# Fitting an antibody to a clostridial TIR domain

A surface that mixes tyrosines, small polar groups and charges poses an awkward chemical problem. Its rings offer places to pack, but each polar atom buried alongside them gives up water and needs a replacement partner. Our target, a TIR domain-containing protein from an unclassified Clostridium, presents such a surface.

Target sequence: MIDIFLSYSSYDKFNINIMDDNLSPLSSKYNIWYYDQNSKITMEEVLEKLNYTDLFILVVSNYSLNSKYVQKEIDHAIQLTKEGQIRGLYSILIDKSIDISSDDRLPNYLKEKIFSVNSSVEISKIIEWIARDY

Starting antibody Fv: VH: QVQLVQSGAEVKKPGASVKVSCKASGYSFTALVIHWVRQAPGQRLEWMGWITGQDGGTKYSQKFQGRVTITRDTSASTAYMELSSLRSEDTAVYYCAGFTALERLYNILAYWGQGTLVTVSS VL: DIQMTQSPSTLSASVGDRVTITCRASQSIDDDLAWYQQKPGKAPKLLIYDADTLQSGVPSRFSGSGSGTEFTLTISSLQPDDFATYYCQQGLSDSLTFGQGTKVEIK

Predicted structure:
């Protein structure tokens, strides 16, 4: 079963029920992990979770790109990709006002495999489409 | 620079509601996160909730859940906080404050409105 | 929720004094701490973020330090403009919490 780390800003979680409902059908096929602010795990434990991750998927918005928390996850995921642990790095762009090619906040490693969505419902479909290749 | 301008002072009776506005200028409203914070006389700052400019997603403090509603009007670059079932202990200065997602001041309240005094008295 | 506790609640000092205010978090917040200055009748003003980074335009006599659970704000030589109330705030969670404040008064 593929381990997927979904990195996002809590400010992009528009409705926790919508996101959970859209991800719930995938849980029988994939281990999808994302940080829950109600959990008591530390940042070190979050970064340790990445050590067992096959796919890193970033939800790209102005909120996530400026989050110190998300940036620490990105930096660790890139290092693990260079070491061969993480098998794929993907970006799902949810804010079309961002010009990916000119945005210095997004590392080049995360500019290589980008998908754009019009609504949060499409995120789960993109995750499933990515995960089929693994 | 982001500027936040709030509606004027209000006097309310117990059981009424109040709706405070916060107009943003000097920056794209869709890139803002607006927090609402109140301060009763002589008391600490108390977080009430936030709204995002882009999608209108909200989060509320557990203390105010069920009494507070935060909304926005993107065409007016304005956020609103409505507090219902007012009590005398809701007498406070209410602030909107926030940060822009385009700056690395994440969860830091770099921009503050001038405050709105809400007085609840019989 | 992450609770923030400041000490002291009130502090009397003279112009020129070195002033230190502490802030303690109920759990580790790494360096996600801000300090605000508030004068009577005014909104708070950001002084320091990320525990030790001065906001633009803040005088260099202000400094911050700490990480994890214990943080300090220091004013190296108190000036007349510095008599105010100071608040710490954790930014690790988007459910923000503030210390109870430290009032710095003229001795």
């Amino acid at each position: 079963m593929i381990d997927i780390f979904l990195s996002y800003s809590s400010y992009d979680k528009f409705n926790i029920n919508i996101m959970d409902d859209n991800l719930s059908p995938l849980s029988s096929k994939y281990n999808i992990w994302y940080y829950d602010q109600n959990s008591k795990i530390t940042m070190e434990e979050v970064l340790e979770k990445l050590n067992y991750t096959d796919l890193f998927i970033l939800v790209v918005s102005n909120y996530s790109l400026n989050s110190k928390y998300v940036q620490k996850e990105i930096d660790h995921a890139i290092q693990l990709t260079k070491e061969g642990q993480i098998r794929g790095l993907y970006s799902i762009l949810i804010d079309k006002s961002i010009d990916i090619s000119s945005d210095d906040r997004l590392p080049n490693y995360l500019k290589e495999k980008i998908f754009s969505v019009n609504s949060s419902v499409e995120i789960s479909k993109i995750i499933e489409w990515i995960a089929r290749d693994y | 620079q982001v500027q936040l301008v709030q509606s004027g002072a209000e006097v309310k009776k117990p059981g009424a509601s109040v709706k405070v506005s916060c107009k943003a200028s000097g920056y794209s409203f869709t890139a803002l996160v607006i927090h609402w914070v109140r301060q009763a006389p002589g008391q600490r700052l108390e977080w009430m909730g936030w709204i995002t400019g882009q999608d209108g997603g909200t989060k509320y403090s557990q203390k105010f859940q069920g009494r507070v509603t935060i909304t926005r009007d993107t065409s007016a670059s304005t956020a609103y906080m409505e507090l219902s079932s007012l009590r005398s202990e809701d007498t406070a200065v209410y602030y909107c404050a926030g940060f822009t997602a385009l700056e690395r001041l994440y969860n830091i309240l770099a921009y503050w409105g001038q405050g709105t005094l809400v007085t609840v008295s019989s | 929720d992450i609770q923030m506790t400041q000490s002291p609640s009130t502090l009397s000092a003279s112009v020129g004094d070195r002033v230190t205010i502490t802030c303690r978090a109920s759990q580790s917040i790494d360096d996600d701490l801000a300090w605000y200055q508030q004068k009577p009748g005014k909104a708070p003003k950001l002084l320091i973020y990320d525990a030790d980074t001065l906001q633009s335009g803040v005088p260099s006599r202000f400094s911050g330090s700490g990480s994890g659970t214990e943080f300090t704000l220091t004013i190296s030589s108190l000036q007349p403009d510095d008599f105010a109330t100071y608040y710490c705030q954790q930014g690790l969670s988007d459910s923000l919490t503030f210390g109870q404040g430290t009032k710095v008064e003229i001795k």

All structures and binding outcomes here come from computation, not measurement. HC and LC mark the antibody's heavy and light chains, each numbered sequentially. Every candidate is built on the running best and compared with it.

## The heavy chain around target Tyr11 and Tyr63

HC Thr52, in CDR-H2, packs against target Tyr11 and Tyr63. What would you anticipate from HC p.Thr52Tyr?

Prediction: a large decline in binding. No reliable pose emerges. A bulky ring plausibly has no room beside the target's own tyrosines.

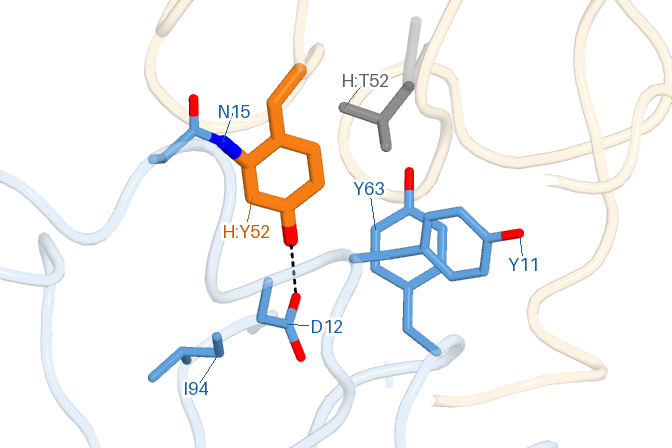
HC p.Thr52Tyr near target Tyr11 and Tyr63, with the old side chain gray, the new one orange and target residues blue. Each close-up shows one of several predicted models, with close polar atoms joined by dashes; a bond that most other predictions lack is treated as absent in the text.

HC Trp50, in the same loop, rests against target Tyr11. Is HC p.Trp50Gly a stronger binder than the running best?

Prediction: no, far weaker. The model finds no convincing complex. Removing the side chain probably takes away a wall that supports Tyr11.

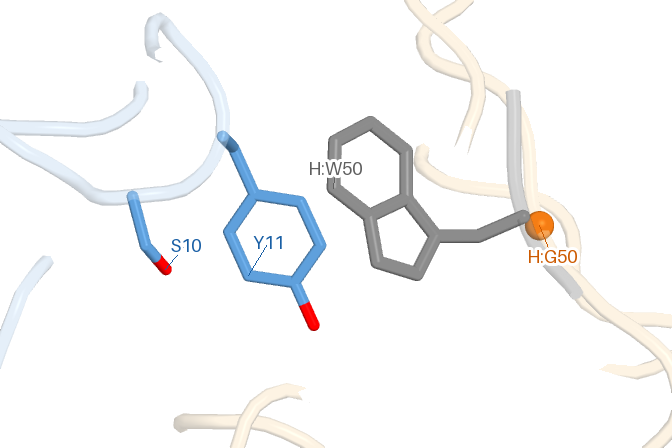
HC p.Trp50Gly beside target Ser10 and Tyr11.

HC His35, in CDR-H1, hydrogen-bonds to target Tyr11. Is HC p.His35Asn going to bind worse?

Prediction: yes, worse. The pose becomes uncertain. Asparagine can form hydrogen bonds too, but may be too short to make this one.

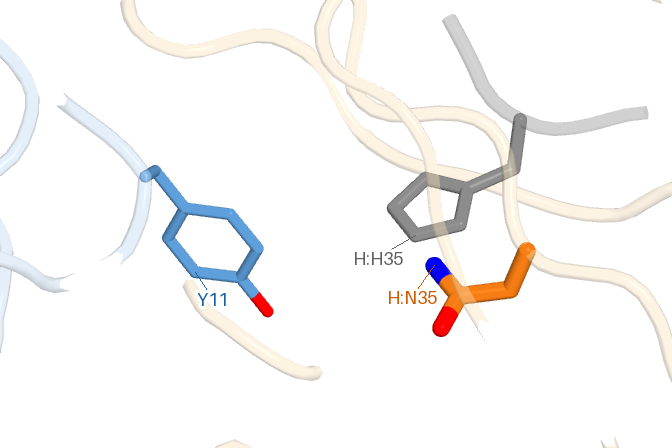
HC p.His35Asn beside target Tyr11.

HC Gly53 grazes target Tyr63, while HC Tyr106, in CDR-H3, hydrogen-bonds to target Ser9 and packs on Tyr11 and Ser67. What is the net effect of HC p.Gly53Arg/p.Tyr106Asn?

Prediction: a large net loss in binding. There is no dependable pose to inspect. Arginine might crowd Tyr63, or asparagine might leave a gap; this pair cannot tell us which.

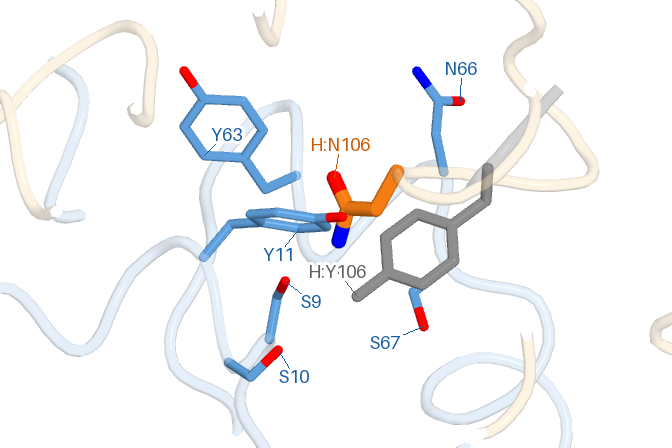
HC p.Tyr106Asn, overlaid on the earlier design's pose, near target Ser9, Tyr11 and Ser67.

## CDR-H1, CDR-H3 and the light-chain rim

HC Ala31, in CDR-H1, only brushes target Tyr63. How would you rate HC p.Ala31Thr for binding?

Prediction: beneficial, most likely, and it becomes the running best. Threonine lightly touches target Asn62 and Tyr63, while HC Leu102 stops packing on Asn62. These contacts do little to explain the gain.

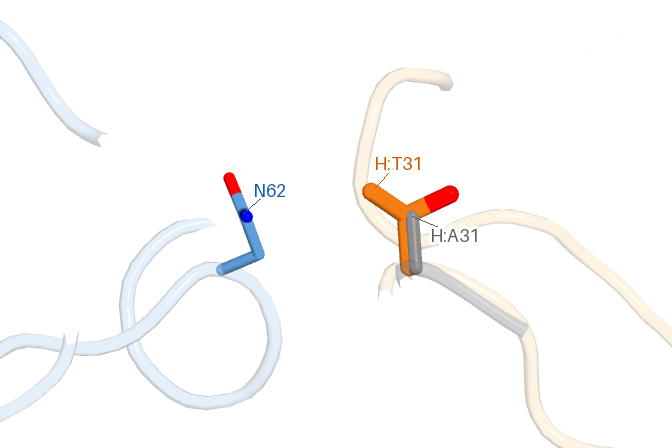
HC p.Ala31Thr beside target Asn62.

HC Phe99, in CDR-H3, packs on target Tyr11, and LC Asp30, in CDR-L1, forms a salt bridge with target Lys72. Does HC p.Phe99Thr/LC p.Asp30Tyr leave affinity intact?

Prediction: no, affinity drops. The complex has no trustworthy pose. Losing the aromatic packing, the charge pair or both could be responsible.

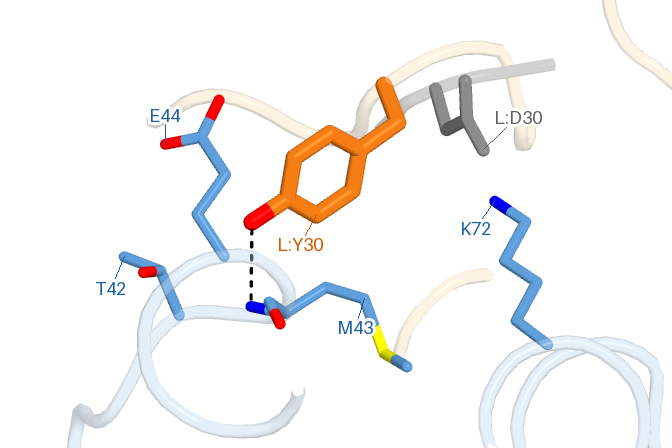
LC p.Asp30Tyr near target Thr42, Met43, Glu44 and Lys72.

LC Asp94, in CDR-L3, hydrogen-bonds to target Ser10 and lies against Tyr11. What would you expect from LC p.Asp94Lys?

Prediction: a decline in binding. Lysine keeps both interactions and also packs on Ser10, so contacts do not account for the loss. Perhaps positive charge is unwelcome here.

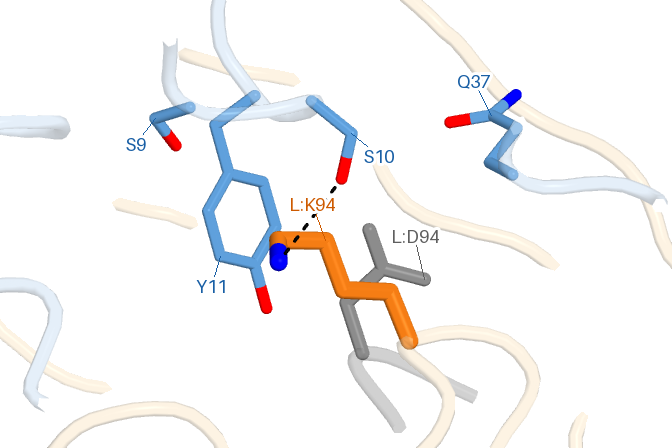
LC p.Asp94Lys near target Ser10, Tyr11 and Gln37.

HC Tyr106 now hydrogen-bonds to target Ser9 and packs against Tyr11, Ser67 and Tyr69. Does HC p.Tyr106Glu bind more strongly than the running best?

Prediction: yes, stronger, so it is carried forward. Glutamate gives up most of those contacts, but packs on Ser67 and hydrogen-bonds to it. Its negative charge, which the earlier asparagine lacked, may suit the neighborhood of target Lys68.

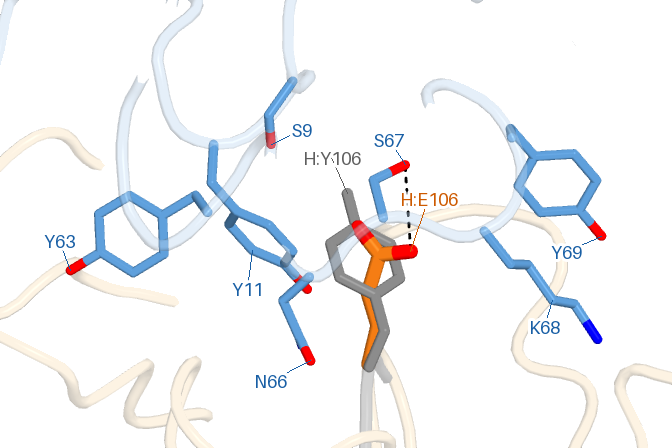
HC p.Tyr106Glu near target Ser9, Ser67, Lys68 and Tyr69.

## CDR-H2 and its neighboring loops

HC Trp50 and LC Asp94 both lean on target Tyr11, and the aspartate now hydrogen-bonds to target Ser10 and Gln37. Will HC p.Trp50Tyr/LC p.Asp94Ala bind worse?

Prediction: yes, far worse. Both replacements still pack on Tyr11, and HC His35 and Gln54 gain packing, but alanine cannot supply the aspartate's hydrogen bonds. That is a plausible cause, though neither mutation is tested alone.

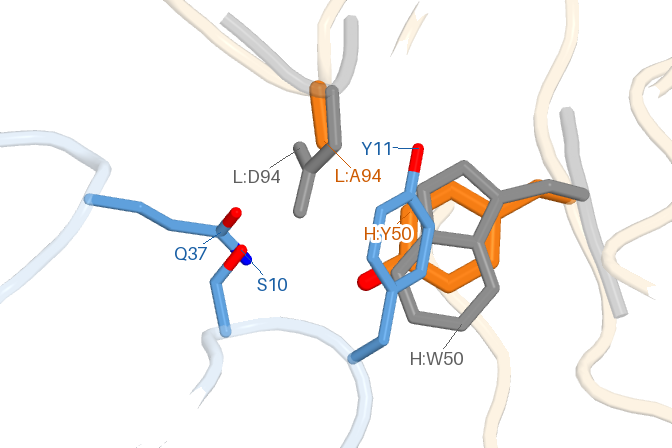
HC p.Trp50Tyr/LC p.Asp94Ala around target Ser10, Tyr11 and Gln37.

HC Gln54 packs on target Tyr63 and makes a backbone hydrogen bond to it. LC Leu96, in CDR-L3, has no lasting target contact. What is the net effect of HC p.Gln54Asn/LC p.Leu96Trp?

Prediction: a net loss in binding. Asparagine still packs and hydrogen-bonds with Tyr63, and tryptophan skims target Tyr11. Despite new contacts elsewhere, HC Thr30, Leu32 and Gly53 lose their backbone hydrogen bonds to Tyr63, suggesting that one or both mutations unseat these loops.

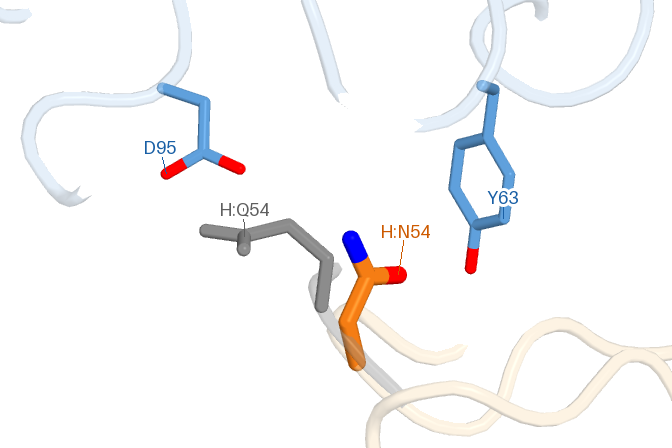
HC p.Gln54Asn near target Tyr63 and Asp95.

HC Asp55 hydrogen-bonds to target Asn15 but sits near the like charge of target Asp12. HC Arg104, in CDR-H3, grazes target Asn66 and Lys68. How does HC p.Asp55Asn/p.Arg104Pro rate for binding?

Prediction: probably beneficial, and both mutations join the running best. Asparagine hydrogen-bonds to Asp12, while proline just brushes Asn66. Trading repulsion for a hydrogen bond is an appealing explanation, but removing a positive charge near Lys68 may also help.

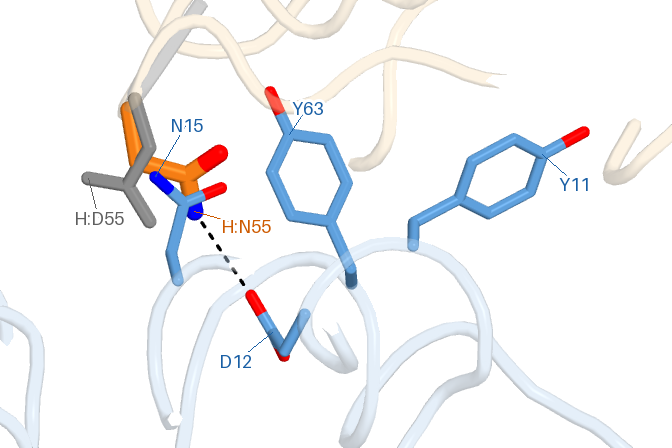
HC p.Asp55Asn near target Tyr11, Asp12 and Asn15.

HC Trp50 still packs on target Tyr11, whereas LC Ser95 makes no steady target contact. Does affinity survive HC p.Trp50Tyr/LC p.Ser95Pro?

Prediction: no, it drops sharply. Tyrosine keeps the packing and proline stays clear of the target. New hydrogen bonds form, but those from HC Thr30 and Gly53 to target Tyr63, and from HC Asn55 to target Asp12, disappear. Proline might reshape CDR-L3, though its effect is not isolated.

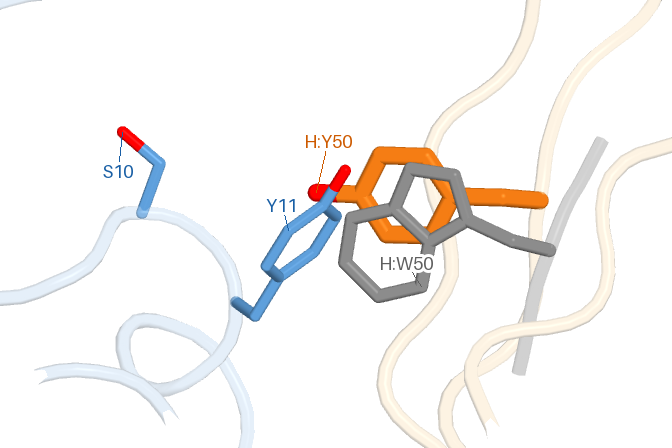
HC p.Trp50Tyr beside target Ser10 and Tyr11.

LC Ser93, in CDR-L3, makes glancing contact with target Gln37. What outcome would you anticipate for LC p.Ser93Ala?

Prediction: a decline in binding. Alanine has no persistent target contact. So faint a loss explains little, although the hydroxyl could help organize the loop.

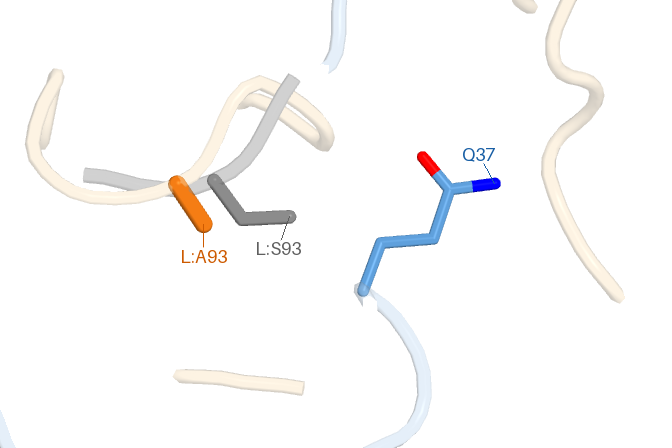
LC p.Ser93Ala near target Gln37.

## The heavy-chain loops facing the tyrosines

HC Trp50 lies against target Tyr11, and HC Ile108, in CDR-H3, has no steady contact with the target. Is HC p.Trp50Tyr/p.Ile108Thr a stronger binder than the running best?

Prediction: yes, stronger, and the pair is kept. Tyrosine packs on Tyr11, threonine remains out of contact, and HC Asn55 gains a hydrogen bond to target Asn15. Having appeared in losing pairs too, Tyr50 looks acceptable in the right company. Neither mutation can claim the gain alone.

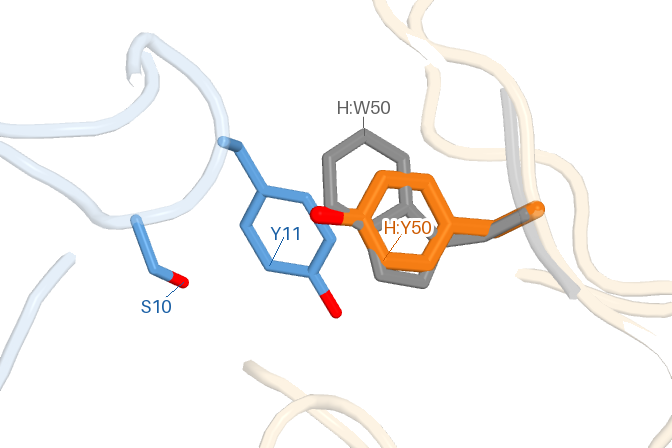
HC p.Trp50Tyr next to target Ser10 and Tyr11.

HC Thr52 continues to pack against target Tyr11 and Tyr63. Is HC p.Thr52Asp going to bind worse?

Prediction: yes, much worse. No credible pose results. Aspartate would likely bury a charge near target Asp12. Together with the tyrosine result, this suggests a spot for something small and neutral.

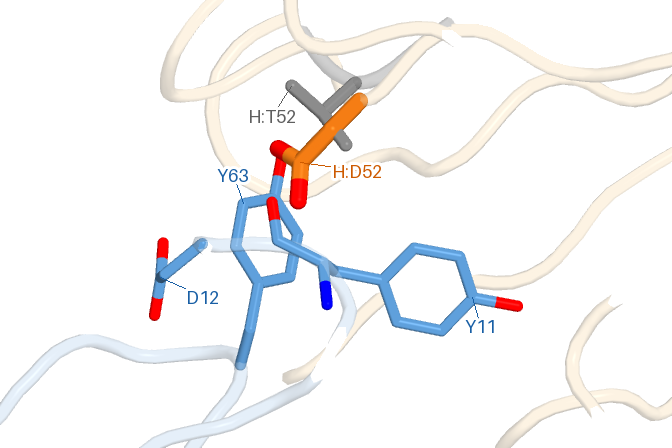
HC p.Thr52Asp, overlaid on the earlier design's pose, near target Tyr11, Asp12 and Tyr63.

HC Leu32 makes a backbone hydrogen bond to target Tyr63, and HC Tyr50 packs on target Tyr11. What is the net effect of HC p.Leu32Ile/p.Tyr50Leu?

Prediction: a large net loss in binding. The pose shifts, and neither new residue holds a target contact. HC Glu106 and LC Asp30 gain contacts, but HC His35 loses its bond to Tyr11, and HC Thr52 and Gly53 let go of Tyr63. As with glycine, a missing ring at position 50 may matter, though isoleucine could also disturb CDR-H1.

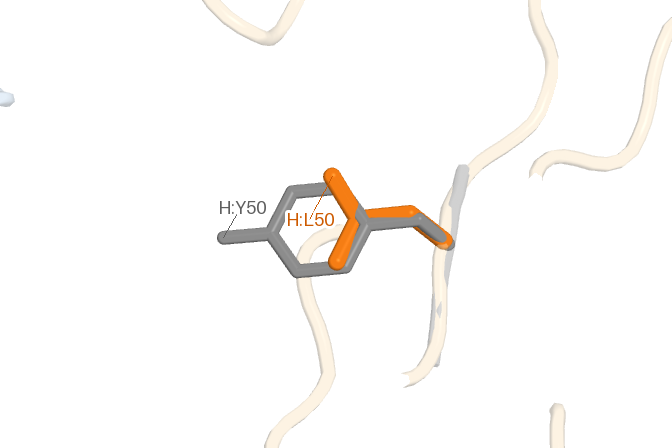
HC p.Tyr50Leu, with the old binder overlaid on the new pose and no target residue close enough to draw.

HC Gln54 packs on target Tyr63 and Asp95 and hydrogen-bonds to Tyr63 through its backbone. How would you rate HC p.Gln54Pro for binding?

Prediction: very harmful, most likely. Proline retains only the Tyr63 packing, and HC Asn55 loses its bond to target Asp12. With no backbone NH and little flexibility, proline probably disrupts the loop's hydrogen bonding.

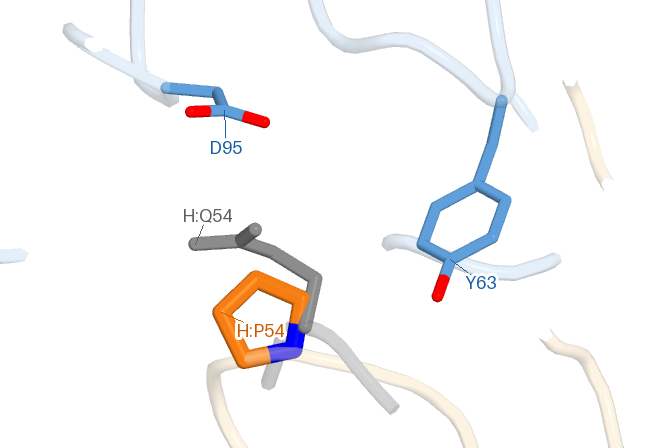
HC p.Gln54Pro near target Tyr63 and Asp95.

## What this target wants

The overall best carries HC p.Ala31Thr/p.Trp50Tyr/p.Asp55Asn/p.Arg104Pro/p.Tyr106Glu/p.Ile108Thr and the original LC. Its modelled interface is confident, and its predicted binding is far better than the starting design's.

Final sequence: VH: QVQLVQSGAEVKKPGASVKVSCKASGYSFTTLVIHWVRQAPGQRLEWMGYITGQNGGTKYSQKFQGRVTITRDTSASTAYMELSSLRSEDTAVYYCAGFTALEPLENTLAYWGQGTLVTVSS VL: DIQMTQSPSTLSASVGDRVTITCRASQSIDDDLAWYQQKPGKAPKLLIYDADTLQSGVPSRFSGSGSGTEFTLTISSLQPDDFATYYCQQGLSDSLTFGQGTKVEIK

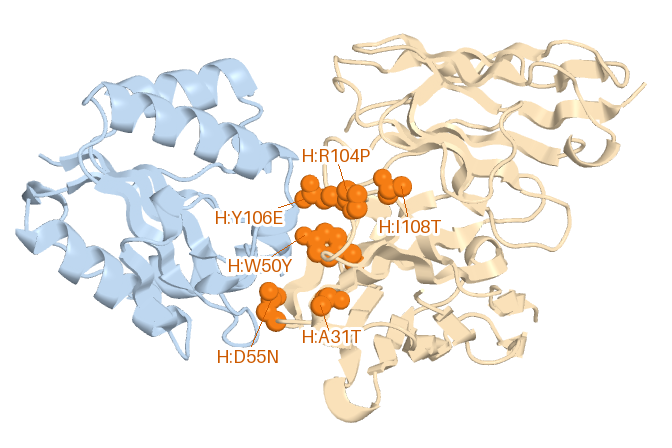
The whole final complex, with the target pale blue, the binder pale orange and side chains that differ from the start as orange spheres.

The predictions favor enclosing target Tyr11 with aromatic rings at HC 50 and 99, packing from HC Val33, and hydrogen bonds from HC His35 and Asn107. Target Tyr63 is best met by backbone hydrogen bonds from HC 30, 32, 53 and 54, with a small, neutral threonine at HC 52 touching both tyrosines.

Around this core, the favored designs match the local charge. LC Asp31, Asp32 and Asp50 pair with target Lys68, HC Glu106 sits against target Ser67, and neutral HC Asn55 faces target Asp12. They also keep LC Asp94 for target Ser10, and LC Ser93 beside it.

The predictions argue against bulk or charge at HC 52, losing the ring at HC 50, shortening HC His35, proline at HC 54 and lysine at LC 94.